Nanobody design against a bacterial polymerase beta nucleotidyltransferase domain-containing protein

Target sequence: MKNIEDLKRFLISTFPEEEIILFGSRARGDASQHSDIDVAIRGKEKLKRALAEARFVIEESRLPYKVDLVDLSQAPYLETVIEKEGVVWH

Starting nanobody, numbered sequentially along the chain: QVQLVESGGGLVQPGGSLRLSCAASGFTFSDYYFNWYRQVPGQGLEWVTSIRTDGTTYYADSVKGRFTVSRDNPKSTVSLQMNSLKPEDTGVYYCMAGDSKDADDSHWGQGTQVTVSS

Predicted structure:
Amino acid sequence: MKNIEDLKRFLISTFPEEEIILFGSRARGDASQHSDIDVAIRGKEKLKRALAEARFVIEESRLPYKVDLVDLSQAPYLETVIEKEGVVWH
Amino acid sequence: QVQLVESGGGLVQPGGSLRLSCAASGFTFSDYYFNWYRQVPGQGLEWVTSIRTDGTTYYADSVKGRFTVSRDNPKSTVSLQMNSLKPEDTGVYYCMAGDSKDADDSHWGQGTQVTVSS
Repeated sequence: MKNIEDLKRFLISTFPEEEIILFGSRARGDASQHSDIDVAIRGKEKLKRALAEARFVIEESRLPYKVDLVDLSQAPYLETVIEKEGVVWH
Repeated sequence: QVQLVESGGGLVQPGGSLRLSCAASGFTFSDYYFNWYRQVPGQGLEWVTSIRTDGTTYYADSVKGRFTVSRDNPKSTVSLQMNSLKPEDTGVYYCMAGDSKDADDSHWGQGTQVTVSS
């Protein structure tokens, strides 16, 4: 995968029953062309292996951005950030 | 025991076609979504396409319009039709099954080689 649209499609296919929310500078609209891509996954079930596999695929890909995938169940302090600036991808 | 077996790889000229197959056993096939990945020599692992339990499909931009993924639940088989093949499609193609209701339950095949060369 080489671009953000491929990343979005990949994540939707990998987390079919979870919410996928963009946050951070790209969600706020103040990102530079090389800014990280910050994505939150909100689900009710354990996601540990699925997140590890997704991170591995992303790191092995030709995507020219650093991606930070966050499990919201393990990072409840980000819920306020998501409420203020989140852009729903799924 | 859970098993995914890919087949249908081979050598083909640019512009040619191949049909890959992923035969699944040892789990309830209809509960699983499937991904195809490819390992390109010297370039790591690349996501190619996905098919959900309900048949919804997703494609990487590099293969959209050329590749078609499908599933046959009665036969427990996922297929990847690859048309208009290019040298950059060369790689080892892996089938992966993920449980849509337990994201930590995933399985990988051993891969099948696709070589596109004149």

Every structure and every effect on binding described here was predicted by computation, not measured.

The first mutant carried S106→P in CDR3. S106 had hydrogen-bonded to target E53 and, through its backbone, to target R49. Predicted affinity was lower than for the starting design, which remained the reference, the best design so far. The mutant could not be placed reliably on the target. Proline has neither a hydroxyl nor a backbone NH, so it probably could not supply the serine's bonds.

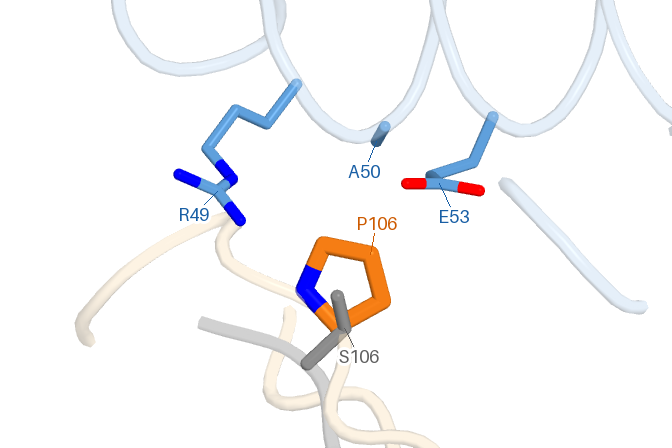
S106→P near target R49, A50 and E53, with the old side chain in gray, the new one in orange and target residues in blue. Only one of the repeated predictions is pictured each time, with dashes for its possible hydrogen bonds; the discussion ignores those that don't recur across predictions.

In CDR2, S50→Y replaced a serine hydrogen-bonded to target S13. The edit was computed to be unfavorable and was dropped. No dependable binding mode emerged, perhaps because an aromatic ring needs more room than there is against this target helix.

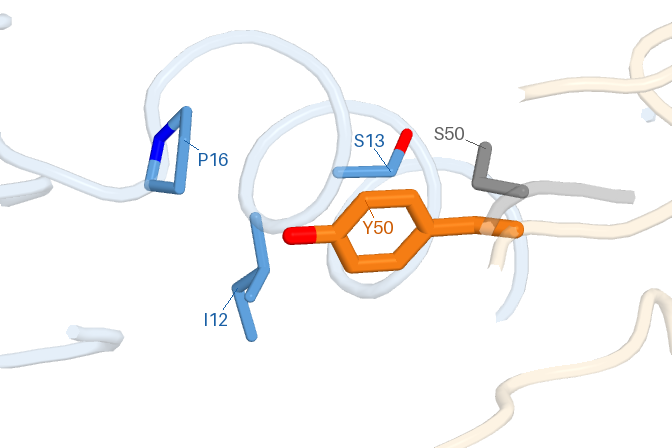
S50→Y with target I12, S13 and P16.

Y59→K changed a CDR2 residue that only grazed target D6 and R9. It gave a predicted gain and became the reference. The lysine was just as peripheral, and binder E46 lost its hydrogen bond to the backbone of target M1, so the contacts do not explain the gain.

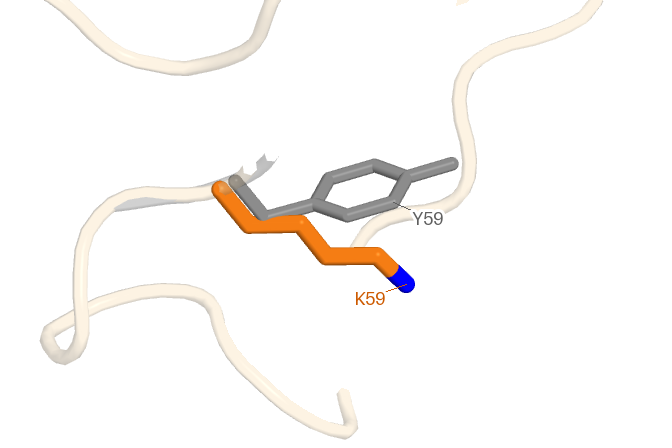
Y59→K, with no target residue near enough to be drawn.

A103→L enlarged a CDR3 residue in marginal contact with target E18, L47 and A50. Predicted affinity was essentially unchanged, and alanine was kept. The leucine settled against target F15, L47 and A50, so this nonpolar patch appeared to have room for a larger side chain without rewarding it.

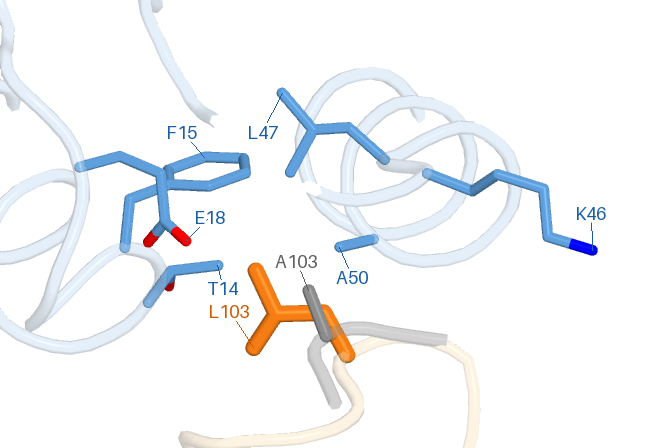
A103→L with target F15, E18, L47 and A50.

The next mutant combined R52→L + S106→W. R52, in CDR2, had rested against target P16 and hydrogen-bonded to its backbone, while S106 bonded to target R49 and E53. The pair brought a large predicted loss and was discarded. The complex could not be modelled with confidence. Leucine cannot make arginine's side-chain bond, and tryptophan may have crowded the serine's site, but their effects could not be separated.

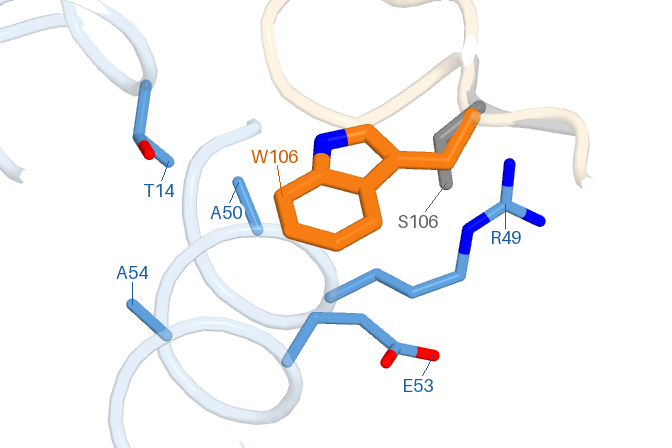
S106→W, from the double mutant, with target R49, A50, E53 and A54.

A103→D put an acid in place of the alanine at the fringe of target E18, L47 and A50. It was predicted to destabilize the complex strongly and was not kept. The mutant's position on the target was uncertain. Since leucine had been tolerated, charge was a likelier cause than size: a carboxylate would be poorly solvated beside the nonpolar patch and might be repelled by target E18.

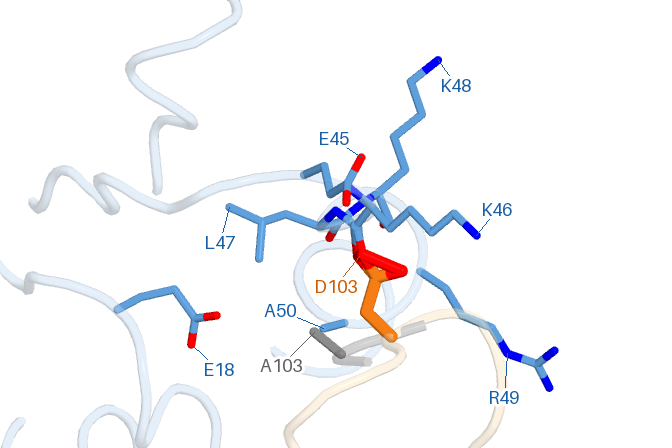
A103→D with target E18, K46, L47 and A50.

N35→V + Y58→N altered CDR1 and CDR2 together. N35 had lightly brushed target F10, S13 and T14, and Y58 had lain against target R9 and I12. Predicted affinity fell sharply, and the reference stood. With no trustworthy arrangement to inspect, the cause could have been the loss of a polar amide at 35, the loss of nonpolar surface at 58, or both.

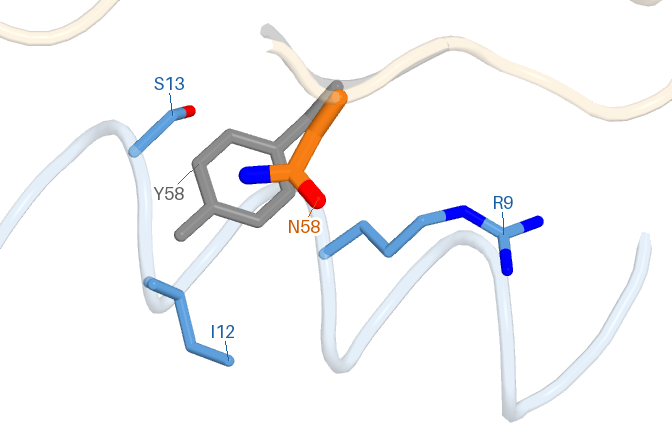
Y58→N, from the double mutant, with target R9, I12 and S13.

Y33→E + S106→E introduced acids in CDR1 and CDR3. Y33 had covered target S13, T14 and P16 and hydrogen-bonded to the T14 backbone, and S106 had bonded to target R49 and E53. The combination was computed to be highly unfavorable and was set aside. No clear binding mode remained. Glutamate at 106 would face the like charge of target E53, and at 33 it could not donate a bond to a backbone carbonyl. Either could have contributed.

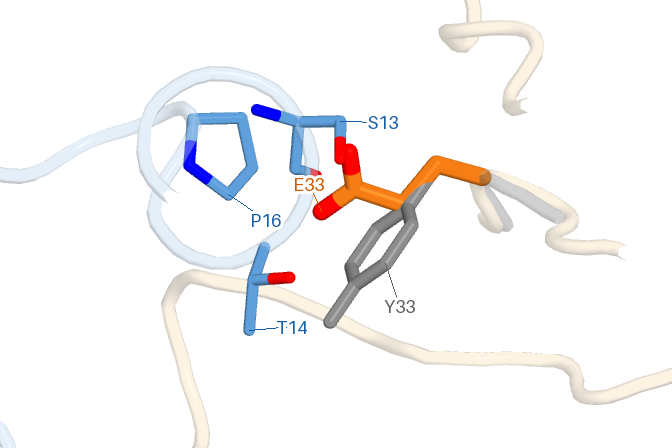
Y33→E with target S13, T14 and P16, the mutant laid onto the reference's pose.

G98→R added a long, basic side chain at a CDR3 position with no consistent target contact. The result was a large predicted gain, and this mutant became the reference. The arginine lay against target A50 and formed a salt bridge with target E53, which also gained a hydrogen bond from binder W108. These interactions around the acid apparently outweighed the loss of binder W47's contact with target D6 and of binder R52's bond to the target P16 backbone.

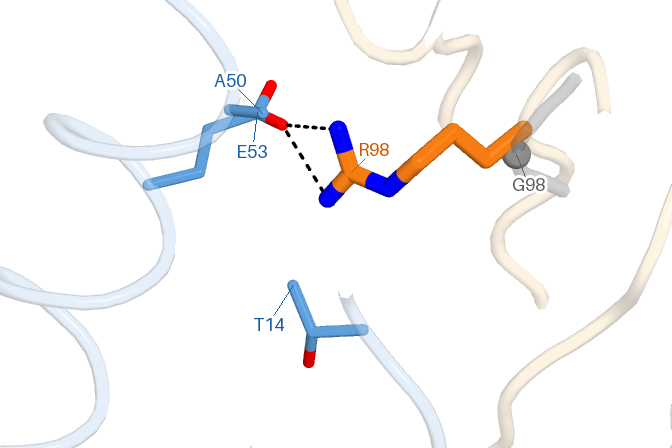
G98→R with target T14, A50 and E53.

R98→T then shortened the residue that reached target A50 and E53. Predicted affinity dropped, so arginine stayed. Threonine made no lasting contact with the target, and the bond from binder W108 to target E53 disappeared too. Taken with the glycine result, this suggested that the position needs reach and positive charge.

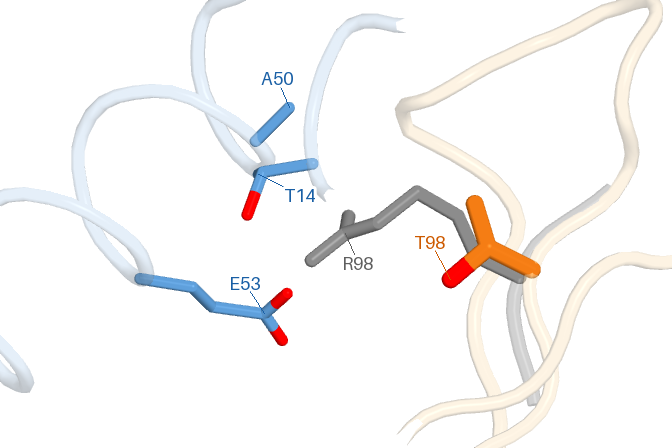
R98→T with target T14, A50 and E53.

S50→G + D104→E followed. S50 had hydrogen-bonded to target S13. D104, in CDR3, had sat against target K46, L47 and R49 and bonded to the backbone of K48, R49 and A50. The pair was predicted to stabilize the complex greatly and was carried forward as the reference.

Glycine hardly reached target S13, but binder N35 now hydrogen-bonded to that serine's side chain and backbone, and binder W47 closed against it. Removing a side chain may have let these neighbors approach, consistent with the earlier predicted loss for tyrosine. E104 added contact with target K48 and kept the backbone bonds except that to A50, while binder Y37 lost touch with target F10. This mutant alone could not apportion the credit.

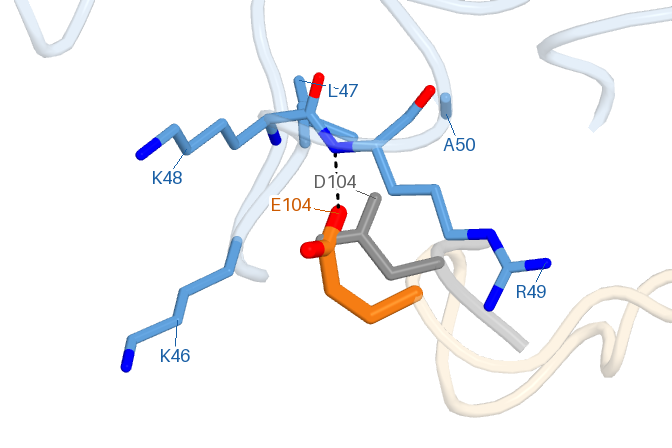
D104→E, from the double mutant, with target K46, L47, K48, R49 and A50.

S106→T added a methyl group to the serine bonded to target R49 and E53. This produced a predicted loss and was not adopted. Threonine kept only glancing contact with both residues. Elsewhere, binder Y37 regained target F10 and binder R98 bonded to the target T14 backbone, but binder Q43, L45 and E104 lost interactions with target R62, E60 and K48, respectively. The branch probably disturbed a tight bonding geometry and shifted the binder.

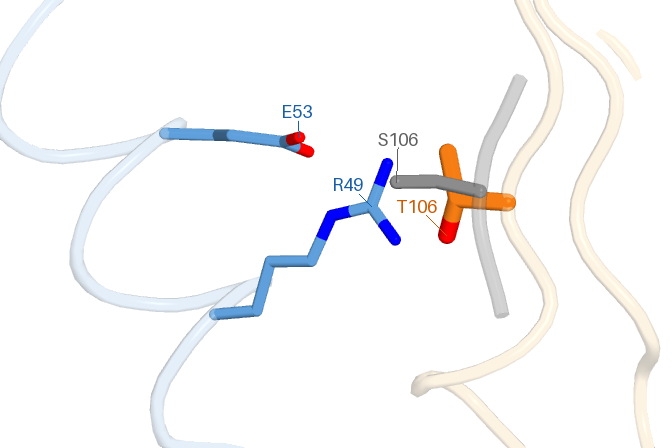
S106→T with target R49 and E53.

E104→D restored the shorter acid where glutamate had lain along target K46 to R49, bonding to the K48 and R49 backbone. Predicted affinity held about level, and glutamate was retained. Aspartate bonded to the target backbone from L47 through A50, while binder S100 lost contact with target E17. Either acid seemed to suit the start of this helix, where exposed backbone NH groups welcome a carboxylate. Because this mutant kept G50, it also pointed to S50→G as the main source of the earlier pair's gain.

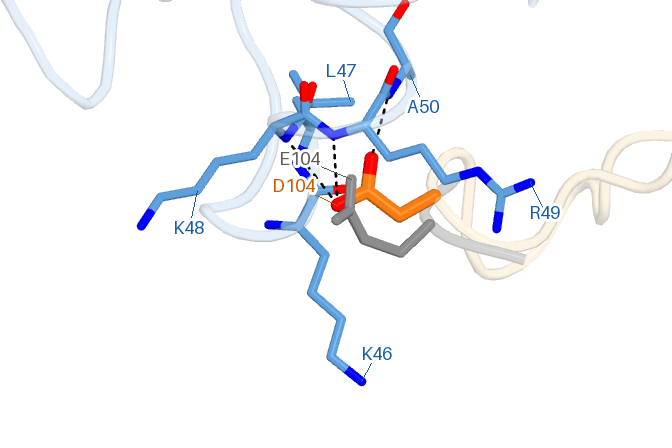
E104→D with target K46, L47, K48, R49 and A50.

E104→P exchanged the same backbone-bonding glutamate for a rigid ring. The edit was computed to be very unfavorable and went no further. Proline merely skimmed target K46 and R49. Binder N35 lost its bond to the target S13 backbone, and binder L45 left target F56 and E60. Added contacts from binder Y37, R52 and Y58 to target F10, H90 and R9 did not compensate. The carboxylate had likely been an anchor, although proline may also have distorted the loop.

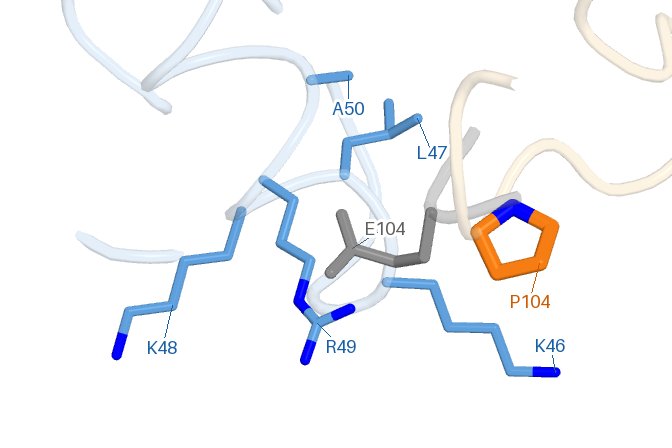
E104→P with target K46, L47, K48, R49 and A50.

N35→Y + Y58→M changed the asparagine hydrogen-bonded to target S13 and the tyrosine resting on target I12 and S13. Predicted affinity was far lower, and neither edit was kept. The mutant had no well-defined placement on the target. A ring at 35 could plausibly crowd target S13 and break the amide's bonds, but neither edit was tested alone.

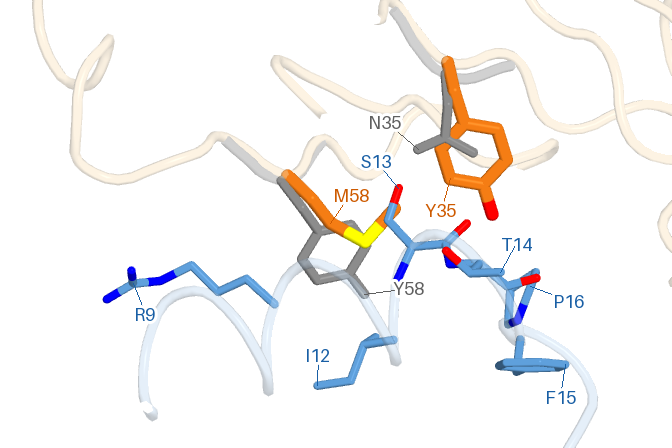
N35→Y + Y58→M with target R9, I12, S13 and T14, the mutant laid onto the reference's pose.

Y58→V, by itself, removed the ring from target I12 and S13. It was computed to be roughly neutral, leaving the reference in place. Valine still touched target S13 but no longer I12, so the ring seemed dispensable. That shifted suspicion toward position 35 in the double mutants that changed both sites, without clearing asparagine or methionine at 58.

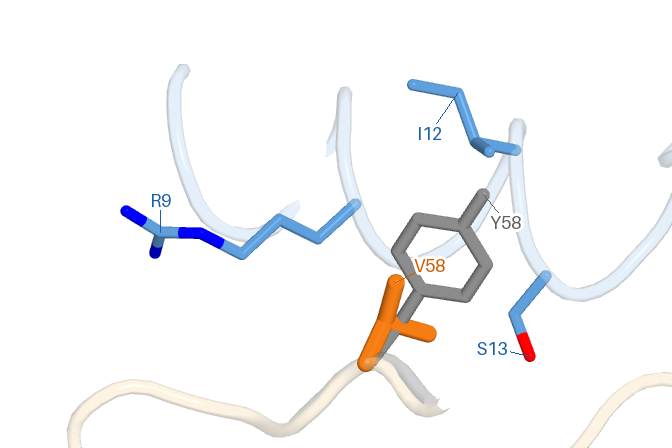
Y58→V with target R9, I12 and S13.

Y33→Q replaced the tyrosine that lay over target T14 and P16 and bonded to the T14 backbone. There was no appreciable predicted change, and tyrosine stayed. Glutamine kept the contact with target P16 and bonded to the backbone of S13 and T14. Binder R52 gained bonds to the target I12 and F15 backbone and binder Y37 met target F10, while binder R98, S100 and E104 lost contact with target A50, E17 and K46. A neutral hydrogen-bond donor apparently could stand in for the ring.

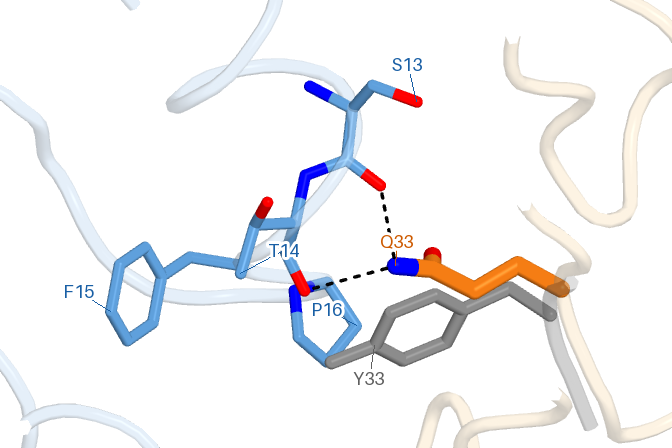
Y33→Q with target S13, T14, F15 and P16.

The best design overall carried S50→G + Y59→K + G98→R + D104→E. It had a confidently modelled interface and much higher predicted affinity than the start.

Final sequence: QVQLVESGGGLVQPGGSLRLSCAASGFTFSDYYFNWYRQVPGQGLEWVTGIRTDGTTYKADSVKGRFTVSRDNPKSTVSLQMNSLKPEDTGVYYCMARDSKDAEDSHWGQGTQVTVSS

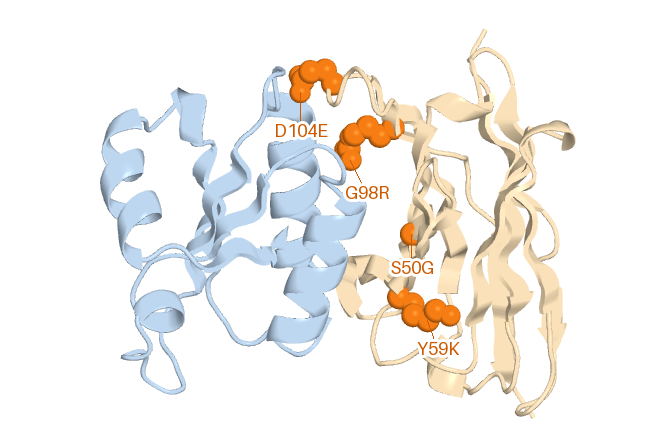
The final complex, with the target in pale blue, the binder in pale orange and side chains that differ from the start as orange spheres.

Against this target, the predictions favor a CDR3 with polar anchors on the helix that begins near target K48. Binder position 98 is best served by arginine reaching target E53, position 104 by either acid against the target K48 and R49 backbone, and position 106 by an unbranched serine bonding to target R49 and E53. Around target S13, they favor glycine at binder 50, with N35 supplying hydrogen bonds and a donor such as tyrosine or glutamine at 33. Lysine is preferred to tyrosine at 59 for unclear reasons, while 58 tolerates valine and 103 leucine.

The modelled interface also uses binder R52 at target P16, along with framework residues that were never varied: Y37, L45 and W47 against target V57, F56 and F10, Q43 at target R62, D61 at target N3 and R9, and W108 at target E53. The predictions argue against bulk at binder 50, an acid at 103, a short residue at 98, proline at 104 and the tested replacements for S106. Replacing N35 or R52 also looks risky, though that evidence comes only from paired edits.